# Minibinder variants against an archaeal acylphosphatase

The target is an acylphosphatase from Archaea.

Target sequence: MKRAEIRVFGDVQGVFYRSFVETRARMNNIVGWVKNESDGSVSIVAEGEDADAERFVKAIQVRDGTRHVERTQVIWSEASGAFSDFKRLH

Starting minibinder sequence: SEPLTPEEERIKLRRYRALDRLIDRMPEIAKEAGFDGEDLDRAEEIFEELLDRNLGNVPRMGEEEFERAYDRVLEEVERIAEEHRRQ

A model of the two together, with the target as the first chain:
């Protein structure tokens, strides 16, 4: 199992991106969390099977007219096993 | 925690694709109702609570149960948007 620590930059706040990310996490059997940051970016921690985590990271990099991901930073590591669900954080 | 069967997995994916389409409509609905700036963040929180309350167990819902919950969320989102427009 892999862990991804992700920071997403672009037009990603105020456009229901956290809900979009949560839906994609559940589709790919990903646990962890997503949070808006004060600088306008979005932070995500994602853990799952290696192929699932890789698909998830690709699936959240969207340009769909409303949401526009310009840049994504990803740090891969071993899964912590600390999560049982995927949550939106405040 | 229990693994889904292949049939249950297909139903799950179909339902989350439908939710994805519903969520894609929410920014437009909010903007047309006059939410902007910090108001959009508040609209997102409100609509997310509706999703959590009605659609929190998507893979294990009955088909009619899912359809009713989906329709209920959309109806409530539109009602909240209309109320905001009047302010």
């Amino acid at each position: 199992m892999k862990r991804a620590e992700i920071r997403v930059f672009g037009d990603v706040q105020g456009v229901f991106y956290r809900s979009f990310v949560e839906t994609r996490a559940r589709m790919n059997n990903i646990v962890g969390w997503v949070k808006n940051e004060s600088d306008g970016s979005v932070s995500i921690v994602a853990e799952g099977e290696d192929a699932d985590a890789e698909r998830f990271v690709k699936a959240i990099q969207v340009r769909d007219g409303t949401r526009h991901v310009e840049r994504t930073q990803v740090i891969w590591s071993e899964a912590s096993g600390a999560f049982s669900d995927f949550k939106r954080l405040h | 925690s229990e693994p889904l069967t292949p049939e249950e997995e297909r139903i799950k994916l179909r339902r989350y694709r439908a939710l994805d389409r519903l969520i894609d409509r929410m920014p437009e609905i909010a903007k047309e109702a006059g939410f902007d700036g910090e108001d959009l963040d508040r609209a997102e929180e409100i609509f997310e609570e509706l999703l959590d309350r009605n659609l929190g167990n998507v893979p294990r819902m009955g088909e009619e149960e899912f359809e009713r919950a989906y329709d209920r969320v959309l109806e409530e989102v539109e009602r909240i948007a209309e109320e905001h427009r009047r302010q």

All structures and effects on binding described here are inferred by computation, and none has been measured.

## Binder helix 1 along the target's helix and loops

The first variant is L13N+M26V+L51S. In the starting binder, Leu13 rests on target Met27 and Met26 on target Phe16, while Leu51, in helix 2, grazes target Ser19. The calculation disfavors this variant. Val26 still meets Phe16, but Asn13 only brushes Met27, Ser51 makes no lasting contact, and binder Pro27 loses target Val15 and Thr66. Reduced nonpolar contact is a plausible cause, though no single mutation can be blamed.

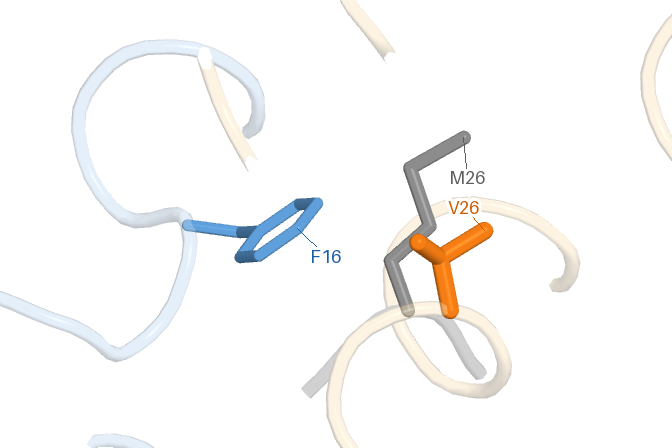
M26V is shown beside target Phe16, with the old side chain in gray, the new one in orange and the target in blue. In every panel, a dashed line is a polar contact in that particular model; a bond that most other predictions lack is treated as absent in the text.

L13E alone puts a charge in place of the leucine that lies against target Met27. It is predicted to be damaging. Glu13 hardly reaches the methionine, whose nonpolar side chain is probably a poor partner for a carboxylate.

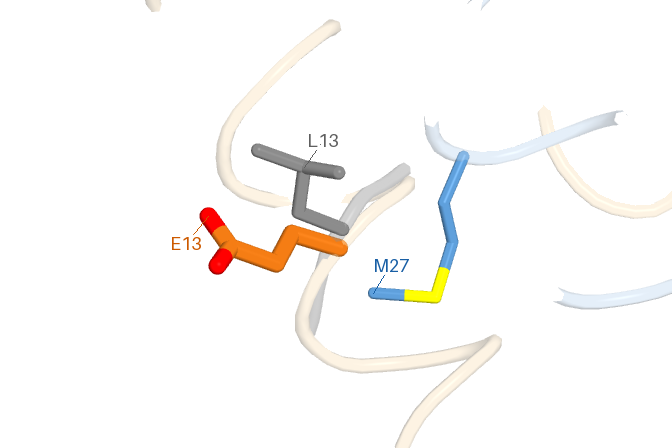
L13E is shown with target Met27.

Y16F removes the hydroxyl from binder Tyr16, which lies across Thr23, Arg26 and Met27 of the target's helix. The calculation disfavors the change. Phe16 of the binder keeps the same partners, so the contacts do not explain the result.

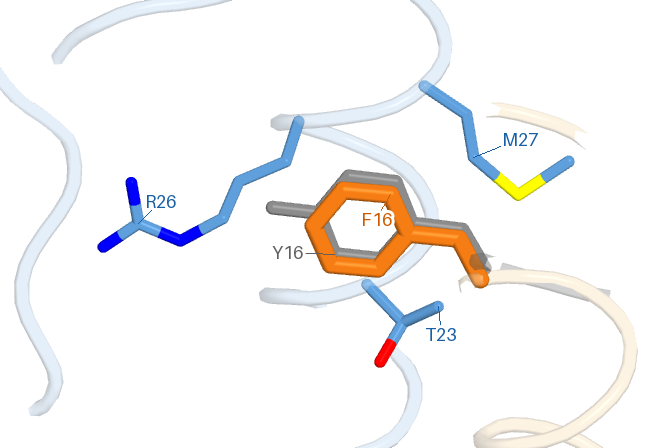
Y16F is shown with target Thr23, Arg26 and Met27.

P27W replaces the binder proline that sits against Val15, Phe16 and Thr66 in the target's loops. It is predicted to be tolerated, with no clear gain, and the starting design remains the current lead. Trp27 touches the same residues, and binder Ile23 now reaches target Phe16. The site appears to have room for a large ring without rewarding it.

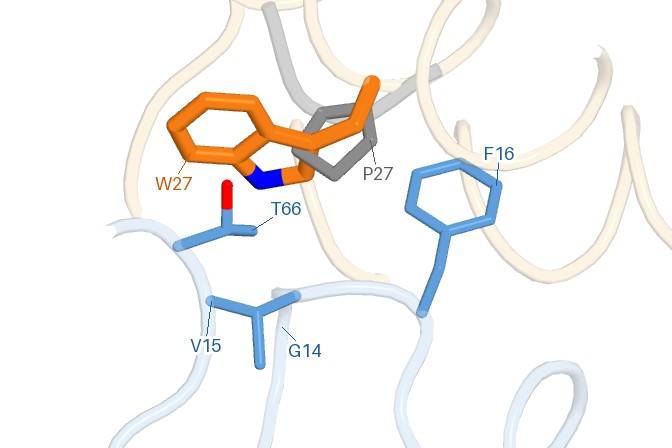
P27W is shown with target Gly14, Val15, Phe16 and Thr66.

## The Gly14 loop and the contacts around it

L40A shortens a leucine in binder helix 2 that only skims target Gly14. This variant is favored by the calculation and becomes the current lead. Ala40 also makes little contact, but binder Glu44 now settles against Gly14, while binder Pro27 loses target Val15. The benefit may be indirect, with the change letting helix 2 sit differently against the loop.

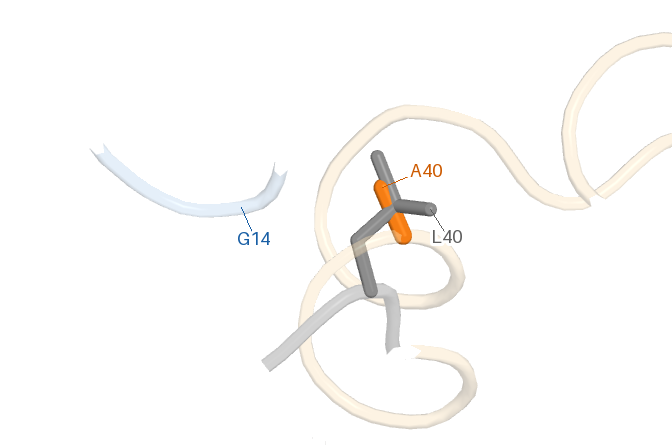
L40A is shown with target Gly14.

L13M exchanges the binder leucine on target Met27 for another nonpolar residue. The predicted effect is neutral, and the mutation is not retained. Met13 preserves the contact that asparagine and glutamate weakened, suggesting that the position needs a hydrophobic side chain with enough reach.

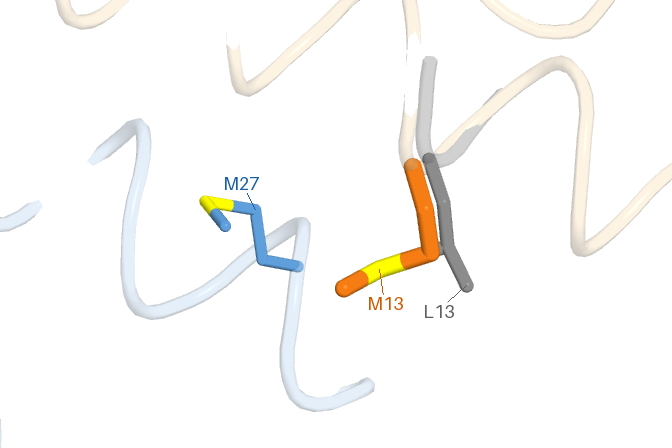
L13M is shown with target Met27.

In I23Y+D24Q+A40H, the outgoing Ile23 contacts target Ser19 and hydrogen-bonds through its backbone to target Arg67. Binder Asp24 forms a salt bridge with that arginine, close to the like charge of target Asp64, and Ala40 grazes target Gly14. The combination is predicted to be damaging. Tyr23 adds contact with target Phe16 and His40 lies against Gly14, but Gln24 gives up the salt bridge. Binder Glu44 also loses its hydrogen bond to the Gly14 backbone, and binder Glu48 its salt bridge to target Arg18. These polar losses may together outweigh the added packing.

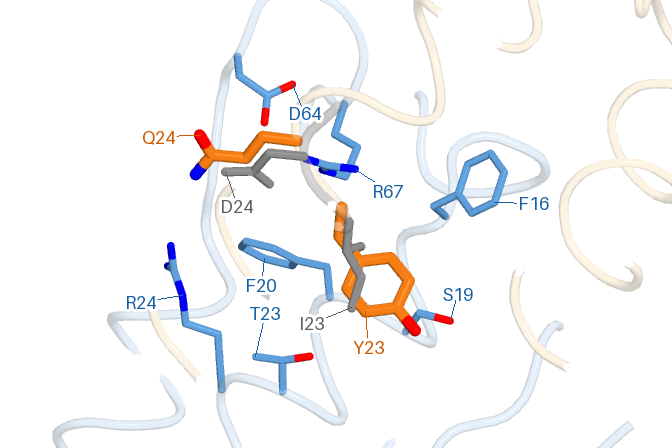
I23Y and D24Q are shown with target residues including Phe16, Ser19, Asp64 and Arg67.

L13V+E44Y+D52Q alters the binder leucine on target Met27 and two acidic residues. Glu44 lies against target Gly14 and Phe16, hydrogen-bonds to their backbone and pairs with target Arg18. Asp52 pairs with target Arg88, near target Glu22. The calculation strongly disfavors this variant. Tyr44 keeps the packing but neither the hydrogen bonds nor the salt bridge, while Val13 and Gln52 scarcely reach their partners. Binder Ile23 also loses its bond to target Arg67. Weakening several separate sites at once probably accounts for the size of the penalty.

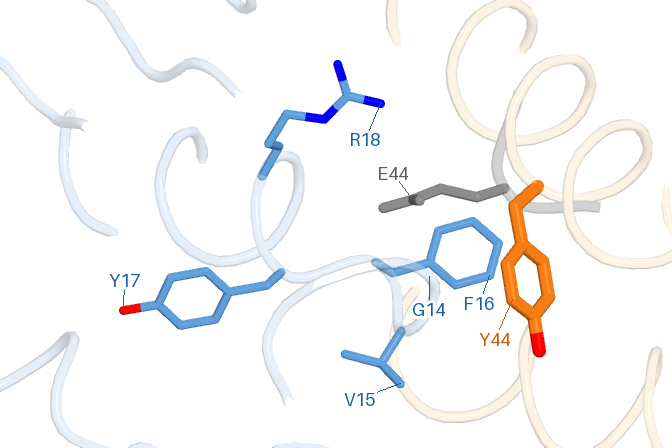
E44Y is shown with the target segment from Gly14 to Arg18.

D41Y replaces a binder aspartate that makes only glancing contact with target Gly14. The mutation is predicted to be advantageous and joins L40A in the current lead. Tyr41 lies against target Gln13 and hydrogen-bonds to it, although binder Glu44 loses its bond to the Gly14 backbone. The longer, aromatic side chain likely helps by engaging a part of the loop that aspartate left unused.

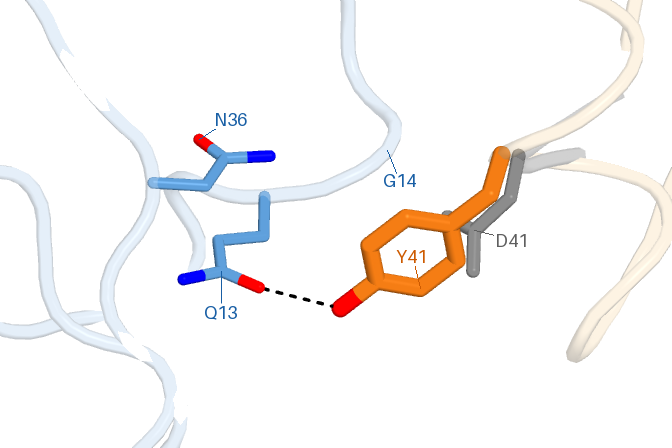
D41Y is shown with target Gln13, Gly14 and Asn36.

## The target's helix and Arg67

D24S removes the binder carboxylate that pairs with target Arg67 and sits near target Asp64. The calculation registers no clear change, so Asp24 stays. Ser24 hydrogen-bonds to Arg67, and relief of the repulsion from Asp64 may offset the lost salt bridge.

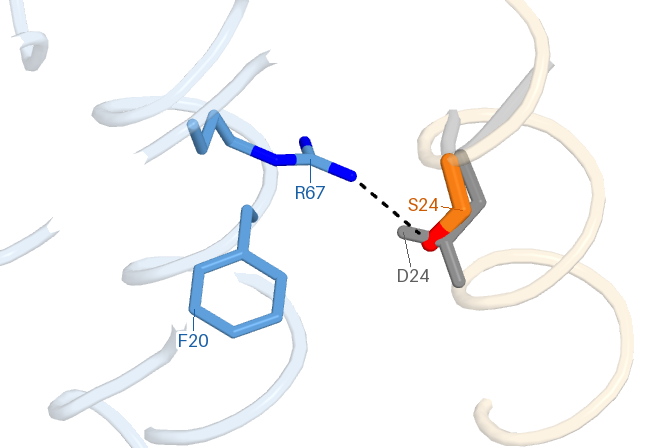
D24S is shown with target Phe20 and Arg67.

Y16E substitutes an acid for the binder ring that spans target Thr23, Arg26 and Met27. It is predicted to be severely damaging. Glu16 still touches Arg26 and Met27, but loses Thr23 and forms no salt bridge with the arginine. A broad ring seems to suit this surface better than a complementary charge, although the Y16F result indicates that the hydroxyl matters too.

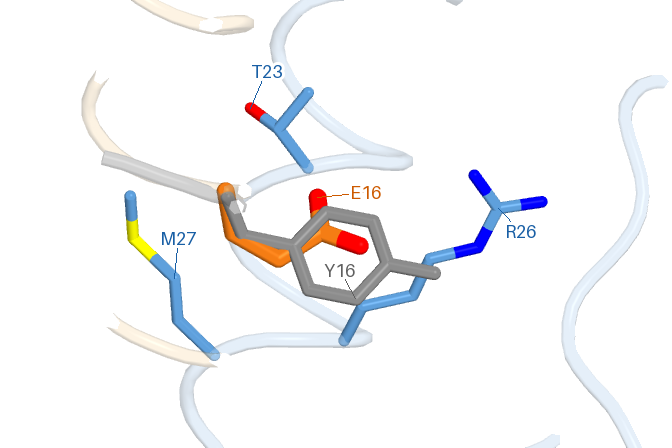
Y16E is shown with target Thr23, Arg26 and Met27.

Y16H+I23V+F47Y changes the same tyrosine, along with binder Ile23, which contacts target Ser19 and Arg67, and binder Phe47, which rests on target Phe16. The variant is strongly disfavored by the calculation. Val23 keeps its partners and adds target Phe20, and Tyr47 stays on Phe16. His16 loses Thr23, as glutamate did, which makes it a likely contributor to the penalty.

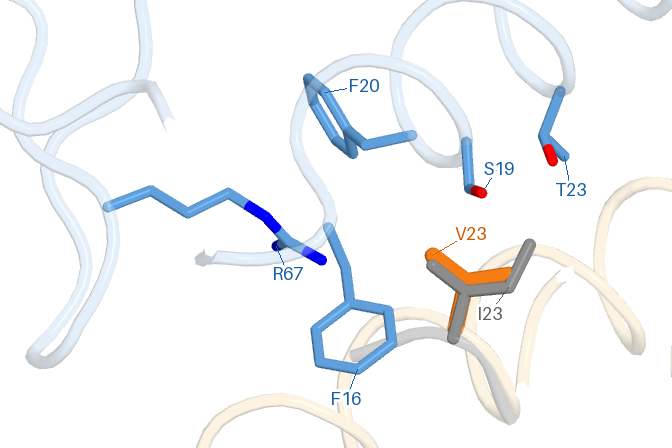
I23V is shown with target Phe16, Ser19, Phe20, Thr23 and Arg67.

I23V is next made alone, trimming the binder isoleucine beside target Ser19. It is predicted to be tolerated without improving the current lead, and is not kept. Val23 again reaches target Phe20 and retains the backbone hydrogen bond to target Arg67. The preceding penalty therefore probably arises from Y16H, F47Y or both.

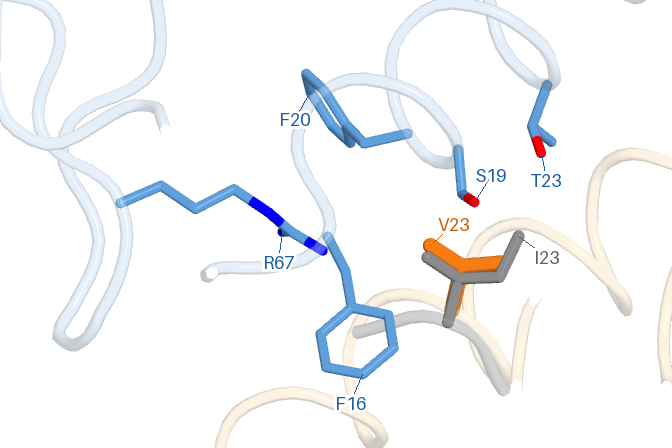
The single mutation I23V is shown with target Phe16, Ser19, Phe20, Thr23 and Arg67.

## Target Phe16, Phe20 and the surrounding arginines

M26W+A30Y+E48N enlarges binder Met26, which rests on target Phe16, and binder Ala30, which just reaches it. It also neutralizes Glu48, which forms salt bridges with target Arg18 and Arg88 and hydrogen-bonds to target Ser19. The calculation disfavors the set. Both new rings contact Phe16, and binder Glu44 gains hydrogen bonds to the target backbone at Gly14 and Tyr17. Asn48 hydrogen-bonds to Arg88 but loses the salt bridges and Ser19. The missing charge may be responsible, though crowding by the rings cannot be excluded.

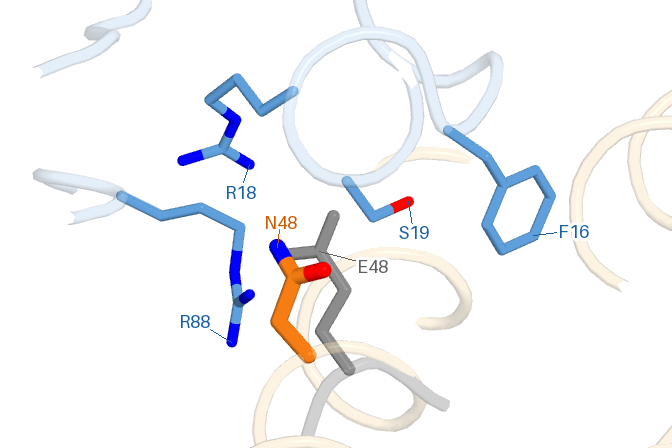
E48N is shown with target Phe16, Arg18, Ser19 and Arg88.

A40Q+E44D+L51H involves binder Ala40 and Leu51, in marginal contact with target Gly14 and Ser19 respectively. The third residue, Glu44, lies on target Gly14 and Phe16 and pairs with target Arg18. The combination is predicted to be tolerated, and the current lead is unchanged. Asp44 keeps the hydrogen bond to the Phe16 backbone but loses Arg18, Gln40 meets Gly14, and His51 brushes target Glu22 and Arg88. Binder Ala30 and Phe47 gain packing, while binder Glu48 loses Ser19. Gains and losses appear to cancel.

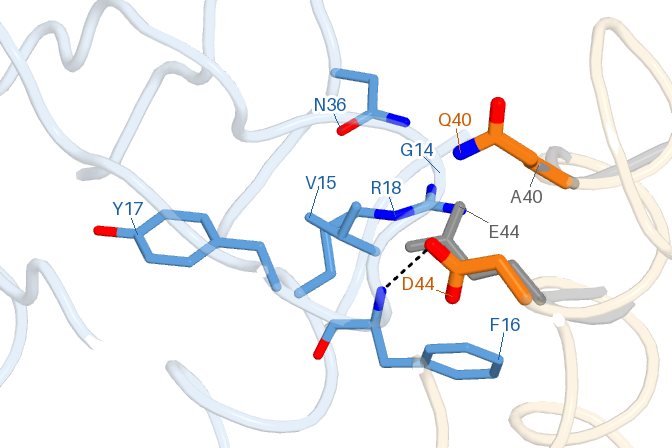
E44D and A40Q are shown with the target segment from Gly14 to Arg18, and with target Asn36.

D20L+P27A+E48D replaces binder Asp20, which forms a salt bridge with target Arg24, and binder Pro27, which contacts target Phe16 and Thr66. It also shortens Glu48, the partner of target Arg18, Ser19 and Arg88. The calculation favors this variant, and all three mutations enter the current lead. Leu20 trades the salt bridge for packing against target Phe20, Thr23, Arg24 and Met27. Ala27 keeps the proline's partners, and Asp48 holds Ser19 and Arg88 while releasing Arg18. Binder Leu19, Ala30 and Ala40 also close in on target Thr23, Phe16 and Gly14, respectively. Covering a largely nonpolar patch with leucine is an attractive explanation, but no variant isolates it.

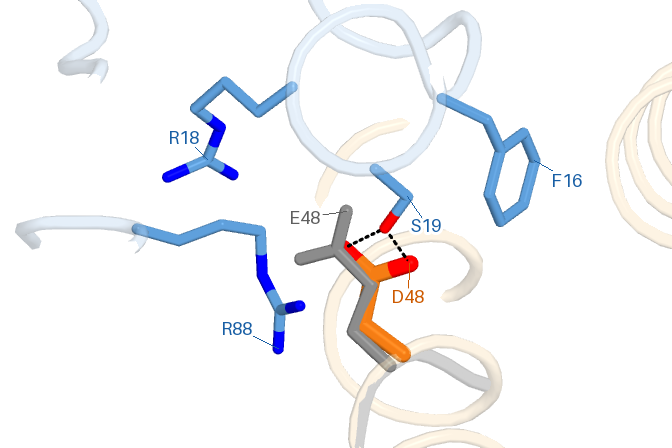
E48D is shown with target Phe16, Arg18, Ser19 and Arg88.

A27L enlarges the newly introduced binder alanine beside target Phe16 and Thr66. Its predicted effect is neutral, and Ala27 is retained. Leu27 additionally reaches target Val15 and Arg67, and binder Lys31 gains a hydrogen bond to Thr66. As with tryptophan, extra bulk here brings no evident benefit, and the contacts do not show why.

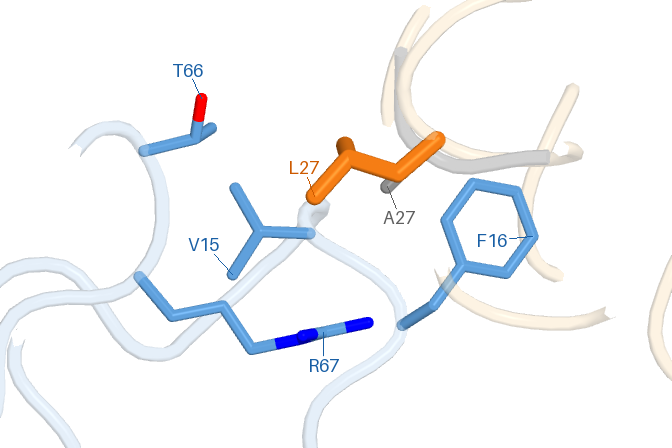
A27L is shown with target Val15, Phe16, Thr66 and Arg67.

A30G+A43L+D52A changes binder Ala30, now against target Phe16, and binder Ala43, at the edge of that ring. It also removes Asp52, which pairs with target Arg88 near target Glu22. The variant is predicted to be damaging and is set aside. Leu43 gains contact with Phe16, but Gly30 loses it and Ala52 forfeits the salt bridge. Either loss could contribute, as could glycine's tendency to destabilize a helix.

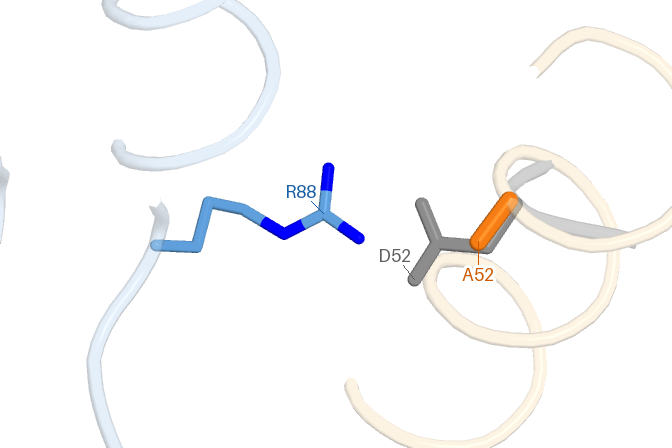
D52A is shown with target Arg88.

## What the predictions favor at this interface

The best design carries D20L+P27A+L40A+D41Y+E48D. The calculation favors it by a wide margin over the starting design, and its interface is predicted with confidence.

Final sequence: SEPLTPEEERIKLRRYRALLRLIDRMAEIAKEAGFDGEDAYRAEEIFDELLDRNLGNVPRMGEEEFERAYDRVLEEVERIAEEHRRQ

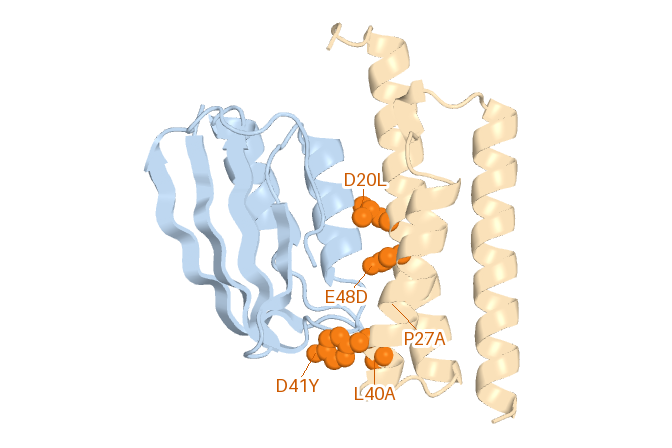
The whole final complex is shown with the target in pale blue, the binder in pale orange and the side chains that differ from the start as orange spheres.

On the target's helix, the predictions favor nonpolar and aromatic cover for Phe20, Thr23, Arg26 and Met27. Binder position 13 suits leucine or methionine, and position 16 prefers tyrosine, even over phenylalanine. Leucine at position 20 extends this patch, although its support comes from a combined variant.

At the target's loops, binder Met26, Ala27, Ala30 and Phe47 surround Phe16, and larger residues there bring no predicted gain in the variants tried. Alanine in place of leucine at binder position 40 and a tyrosine at 41 that reaches target Gln13 are each favored individually. Binder Glu44 bonds to the loop backbone and pairs with target Arg18, and aspartate is tolerated there within a combination.

Around target Arg88, the predictions favor keeping acids at binder positions 48 and 52, though every variant that removes one also carries other mutations. The salt bridge from binder Asp24 to target Arg67 appears less important, since a hydrogen-bonding serine does about as well.

The changes to avoid, on these predictions, are polar or short side chains at binder position 13, replacement of binder Tyr16, and combinations that sacrifice several polar contacts for extra bulk.